User: A leucine on a strand of thiamine biosynthesis protein ThiS, from Anaerolinea, lies against three side chains of a modelled nanobody. What does this surface want from a binder?

Target: MEKPTITIRLRDQKYTIQGASTVREALEILQIPPELFLVVRNGELLDGETPLNDGDFLQLVGAISGGSAK

Starting nanobody: EVQLVESGGGLVQPGRSLTLSCAASGFTVSDYIMGWYRQAPGKQRELVAAILGTATKYADSVKGRFTISRDNAKNSIYLQMNSLRPEDTALYYCARIDVIPNSGPKLYWGQGTQVTVSS

Modelled complex:
């Protein structure tokens, strides 16, 4: 079992990522700047160095609100 | 009946400090991701800091100057702002961030408290 397969949700989009060992690596694969998002797994706030497990489901919360107060 | 009430804003000179407070009701703050966002005139609302348990995250522009904290007994979160700069001028919002598996995240906001850094 070399590297996990994980799912990342961003807004209404889901991405399946293979080959990432950490949160930072997963975001790099998606070309997502890590400073622009909070990363959450099972109600836990993760940092970029957090290792990923096969089957992990990550949800991203934007650090920038796209021009709306909501 | 989620309520978030920010306080502690004001007009301060550059280099000074302020502490923002956010009193929460209708839920227990330690159970949720809590954060501070800010919005300057003509700009998008941006994350300043977030906290859950012992984990914190800060915007790069405030690292080393701002500290988020939580007081579970008072059901409140705080933002200690040191070495304030004019570019920190903004309306600061306390937020509860709900990460819902079957939909995008939902944010609950307070009214905001104004911080103005000017000489």
């Amino acid at each position: 079992m070399e590297k996990p397969t994980i799912t990342i949700r961003l807004r209404d989009q889901k991405y399946t990522i293979q080959g990432a060992s950490t949160v930072r690596e997963a975001l790099e694969i998606l070309q997502i700047p890590p400073e622009l998002f909070l990363v959450v797994r099972n109600g836990e706030l993760l940092d970029g160095e957090t290792p990923l497990n096969d089957g992990d489901f990550l949800q991203l919360v934007g650090a920038i609100s796209g021009g709306s107060a909501k | 009946e989620v309520q978030l009430v920010e306080s502690g804003g004001g007009l301060v000179q550059p280099g000074r400090s302020l502490t923002l407070s956010c009193a929460a009701s209708g839920f227990t703050v330690s159970d949720y991701i809590m954060g501070w966002y800010r919005q300057a005139p003509g700009k998008q609302r941006e994350l300043v800091a977030a906290i859950l348990g012992t984990a914190t995250k800060y915007a790069d522009s405030v690292k080393g100057r701002f500290t988020i904290s939580r007081d579970n007994a008072k059901n409140s979160i705080y933002l200690q702002m040191n070495s304030l700069r004019p570019e920190d001028t903004a309306l600061y919002y306390c937020a509860r961030i709900d990460v819902i598996p079957n939909s995008g995240p939902k944010l609950y906001w307070g009214q905001g408290t104004q911080v103005t850094v000017s000489s």

Advisor: That is target Leu38, touched by binder Leu47, Ala50 and Lys57, numbered sequentially rather than by an antibody scheme. All structures here are predicted, and each outcome is calculated from their interfaces, not measured.

User: What do the binder replacements Leu52Ile and Ser103Ala do?

Advisor: In CDR2, Leu52 rests against target Glu44 and Leu45; in CDR3, the Ser103 backbone hydrogen-bonds to target Arg9. The calculation disfavors this mutant, so the start remains the working design. No reliable pose emerges to explain why.

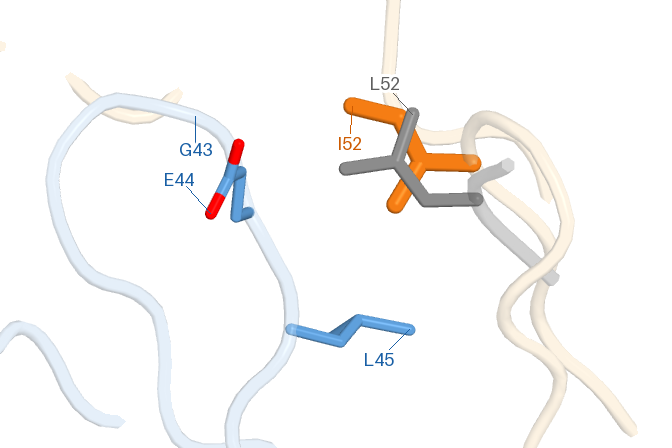
Leu52Ile beside target Gly43, Glu44 and Leu45, with the old side chain gray, the new orange and target residues blue. Dashes in these pictures mark polar contacts in a single prediction; a bond that most other predictions lack is treated as absent in the text.

User: And Gly53Arg with Leu107Tyr?

Advisor: Neither Gly53 in CDR2 nor Leu107 in CDR3 touches the target consistently. The pair is favored and becomes the working design. Arg53 forms a salt bridge with target Glu44 and a hydrogen bond to the Gly43 backbone. Tyr107 lies against target Val61 and bonds to the Gly62 backbone, which binder Tyr37 releases. Either replacement could supply the gain, which comes despite binder Asp60 nearing the like-charged target Glu35.

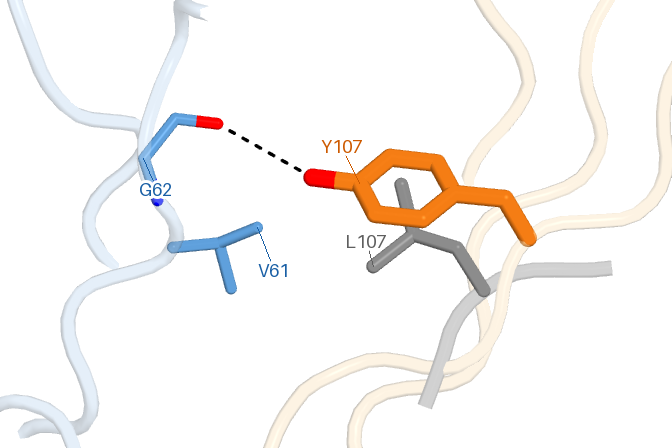
Leu107Tyr with target Val61 and Gly62.

User: How does Lys57Thr fare?

Advisor: Lys57, in CDR2, hydrogen-bonds to the target backbone at Pro34 and Phe37 while leaning on Leu38. Threonine is strongly disfavored and gives no dependable pose. It is probably too short to reach those carbonyls.

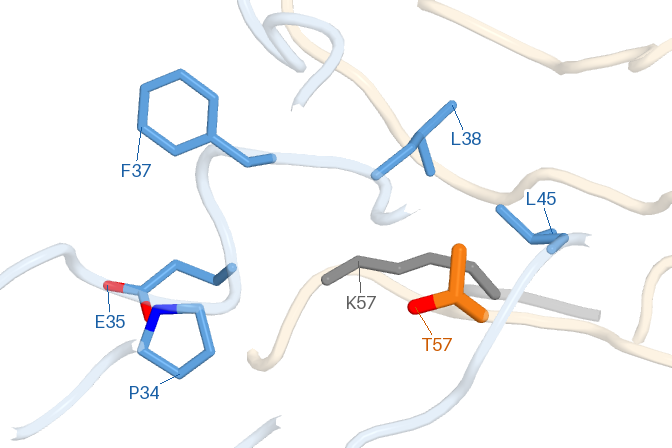
Lys57Thr with target Pro34, Phe37 and Leu38.

User: What about Ile97Phe with Pro105Ser?

Advisor: Both are in CDR3, where Ile97 grazes target Leu38 and Val61, and Pro105 sits against Val61. The calculation heavily disfavors the pair and cannot place the binder confidently. Crowding or a loosened loop could be responsible.

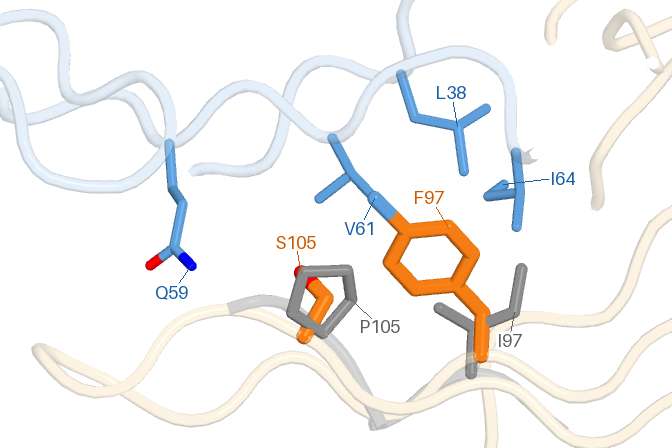
Ile97Phe and Pro105Ser with target Leu38 and Val61.

User: And Pro105Leu alone?

Advisor: Exchanging the ring that meets target Val61 is strongly disfavored, leaving the pose uncertain. Leucine is also hydrophobic, so proline's compact shape or backbone restraint probably matters.

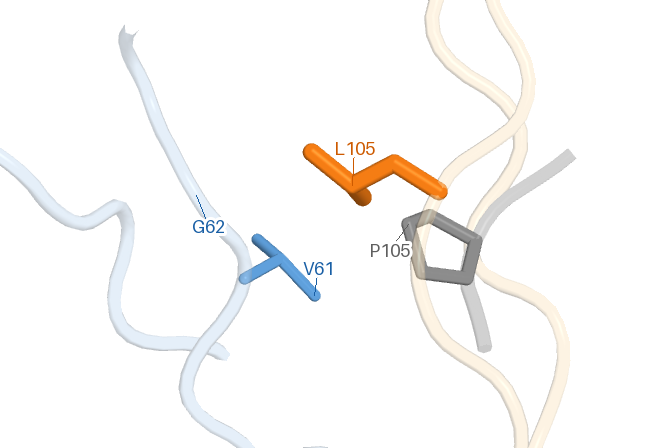
Pro105Leu with target Val61 and Gly62.

User: What happens with Lys57Met and Val99Met?

Advisor: Lys57 bonds to the target backbone, and Val99 in CDR3 contacts target Val40 and Gln59. This mutant is sharply disfavored, with no trustworthy pose. Methionine lacks lysine's hydrogen-bonding amine, though extra length at 99 may also hurt.

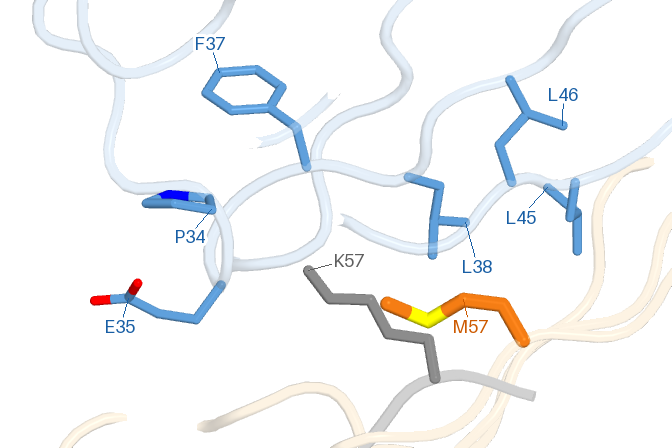
Lys57Met with target Pro34, Phe37 and Leu38.

User: And Ala50Arg with Tyr107Gln?

Advisor: Ala50 in CDR2 touches target Leu38, while Tyr107 engages target Val61 and Gly62. The calculation strongly disfavors the combination, and its placement is unresolved. A long, charged side chain may fit poorly against leucine, or the aromatic ring may be missed.

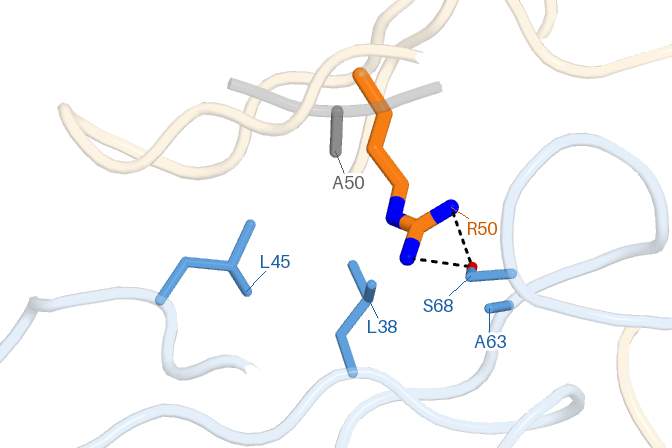
Ala50Arg with target Leu38, Leu45 and Ala63.

User: What about Ala50Val with Tyr107His?

Advisor: The same contacts with target Leu38, Val61 and Gly62 are involved. This pair is disfavored, less severely, and also lacks a reliable pose. Closer resemblance to alanine and tyrosine may soften the loss.

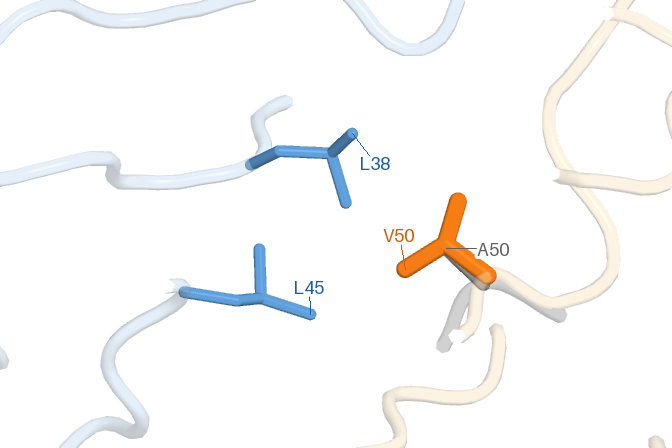
Ala50Val with target Leu38 and Leu45.

User: What does Ile97Phe do by itself?

Advisor: Ile97 only brushes target Leu38 and Val61. Phenylalanine is strongly disfavored even without Pro105Ser. No convincing pose results, suggesting that light contact need not mean room for a ring.

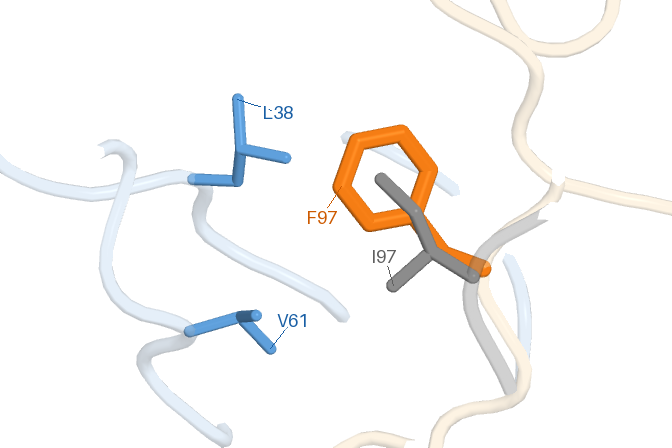
Ile97Phe with target Leu38 and Val61.

User: And Leu52His with Ser103Trp?

Advisor: Leu52 lies against target Glu44 and Leu45, and Ser103 bonds through its backbone to target Arg9. The calculation favors this mutant, and both replacements carry forward. His52 keeps leucine's contacts and adds a hydrogen bond to the target Leu45 backbone, while Trp103 skims target Arg9 and Gln59. Binder Ile33 gains contact with Leu45, and binder Arg53 loses its Gly43 bond. The added contacts around Leu45 may help, but neither replacement is isolated.

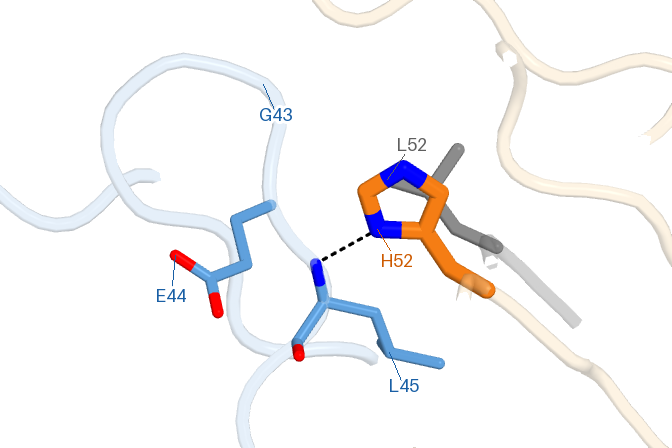
Leu52His with target Gly43, Glu44 and Leu45.

User: How about Ala55Leu with Pro101Glu?

Advisor: Ala55 in CDR2 meets target Leu45, and Pro101 in CDR3 grazes target Gln59. The calculation is indifferent, so neither is kept. Leu55 shifts to target Leu46 and Asp47, apparently an even trade, while Glu101 still hardly reaches Gln59.

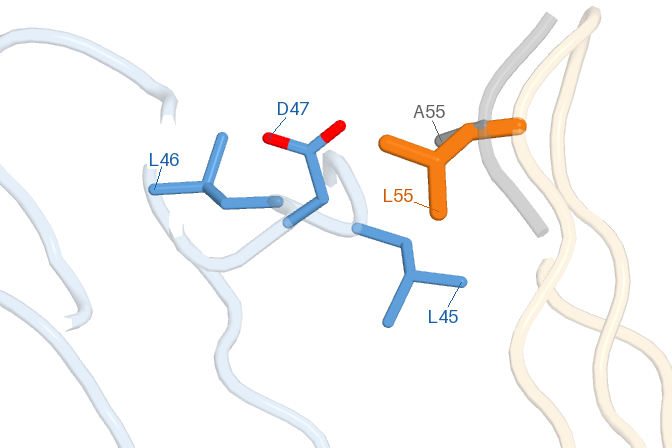
Ala55Leu with target Leu45, Leu46 and Asp47.

User: And Lys57Tyr?

Advisor: Lysine engages target Pro34, Phe37 and Leu38. Tyrosine is disfavored. It lies against target Glu35 and Leu38 and bonds to the Glu35 backbone, which seems not to make up for lysine's bonds or charge.

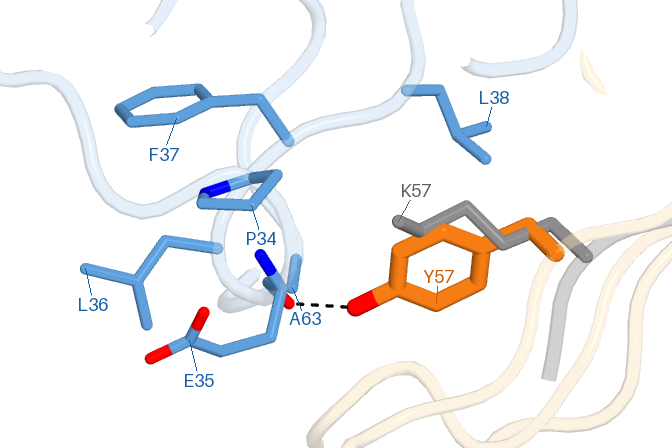
Lys57Tyr with target Pro34, Glu35, Phe37 and Leu38.

User: What does His52Gly do?

Advisor: His52 contacts target Glu44 and Leu45, bonding to the latter's backbone. Glycine is strongly favored and joins the working design. It scarcely touches Leu45, but binder Ala55 now reaches target Leu46, and binder Asn102 hydrogen-bonds to target Lys14. Less bulk or a freer backbone may let the loops settle better.

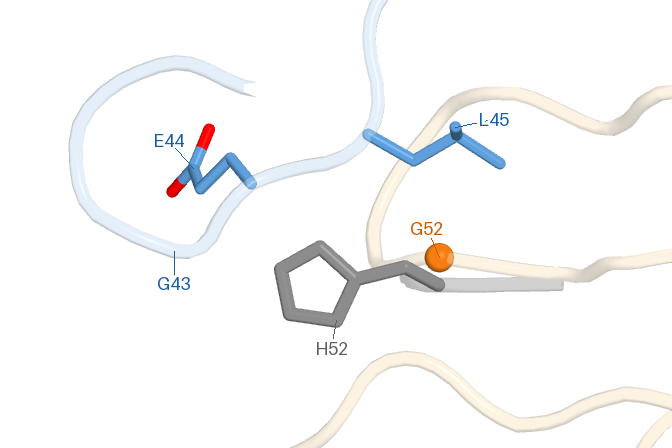
His52Gly with target Gly43, Glu44 and Leu45.

User: And Lys57Gly?

Advisor: Lys57 now rests on target Glu35 as well as Leu38, retaining its backbone bonds. The calculation disfavors glycine, which only brushes target Leu45. Losing those bonds probably costs, though the contacts do not explain why threonine's penalty is larger.

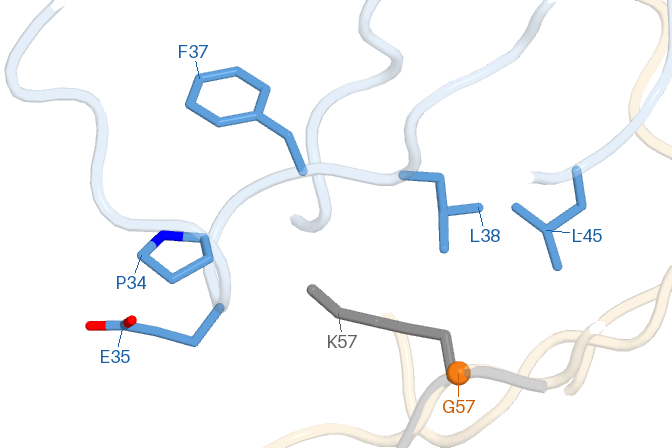
Lys57Gly with target Pro34, Glu35, Phe37, Leu38 and Leu45.

User: What about Ile100His with Trp103Leu?

Advisor: In the working design, these CDR3 residues hydrogen-bond through their backbones, Ile100 to target Gln59 and Trp103 to target Arg9. The mutant is neither favored nor disfavored and is set aside. Both bonds persist, plausibly because they need no particular side chain, although binder Lys57 loses contact with target Glu35.

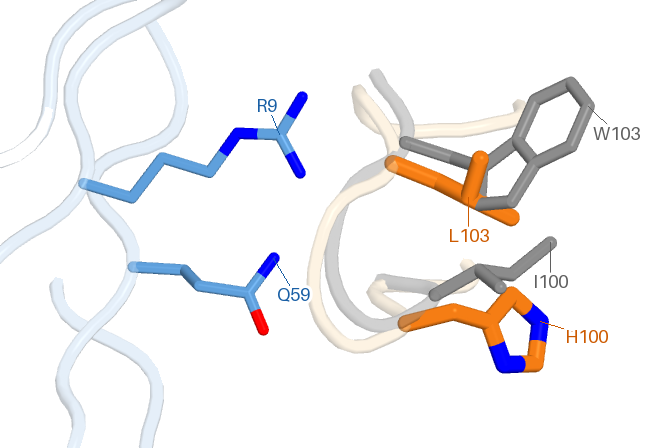
Ile100His and Trp103Leu with target Arg9 and Gln59.

User: And Arg53Lys with Trp103Ser?

Advisor: Arg53 pairs with target Glu44, and Trp103 bonds to target Arg9. The result is about level, so the working design stands. Lys53 only grazes Glu44, and Ser103 lightly meets target Arg9 and Gln59, suggesting that neither lost interaction is essential here.

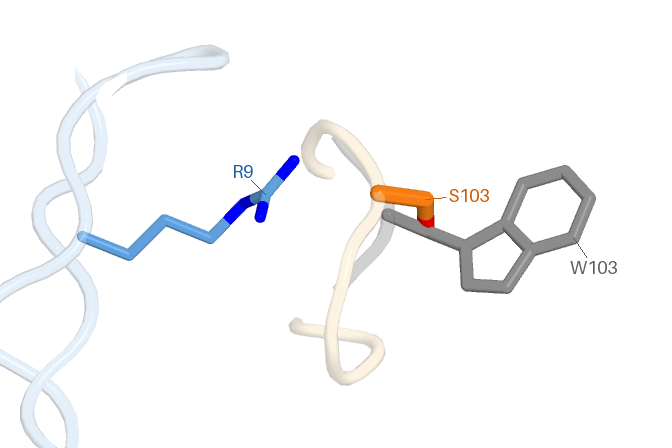
Trp103Ser with target Arg9.

User: Which design comes out best overall?

Advisor: The one carrying Leu52Gly, Gly53Arg, Ser103Trp and Leu107Tyr. It is strongly favored over the start, with moderate confidence in its predicted interface.

Its sequence: EVQLVESGGGLVQPGRSLTLSCAASGFTVSDYIMGWYRQAPGKQRELVAAIGRTATKYADSVKGRFTISRDNAKNSIYLQMNSLRPEDTALYYCARIDVIPNWGPKYYWGQGTQVTVSS

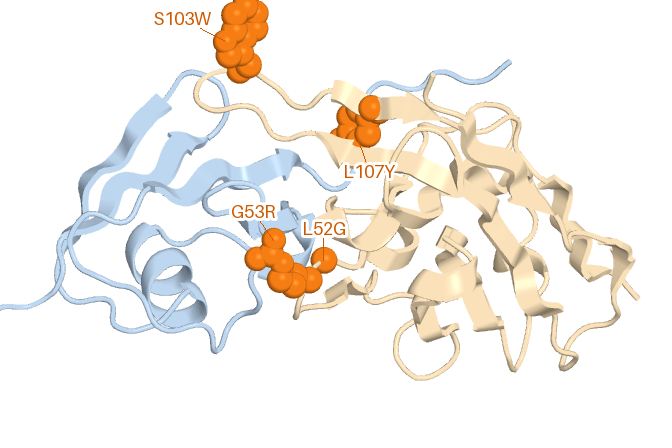
The whole complex, target pale blue and binder pale orange, with side chains that differ from the start as orange spheres.

User: So what does this target want?

Advisor: The predictions favor modest hydrophobic side chains over its strands: binder Leu47 and Ala50 on target Leu38, Ile33 and Val99 on target Val40, and Pro105 on target Val61. Hydrogen bonds to the target backbone surround these, from binder Lys57 to Pro34 and Phe37, and from the backbones of framework Arg45 and Leu47 to Ser65 and Ala63.

On the binder, they favor lysine at 57 and glycine at 52. Arg53 and Tyr107 are favored as a pair, finally meeting target Glu44 and Ser65, while 55, 100, 101 and 103 appear more tolerant. They argue against phenylalanine at 97, replacing Pro105 or Lys57 and, from paired replacements only, enlarging Ala50 or Val99.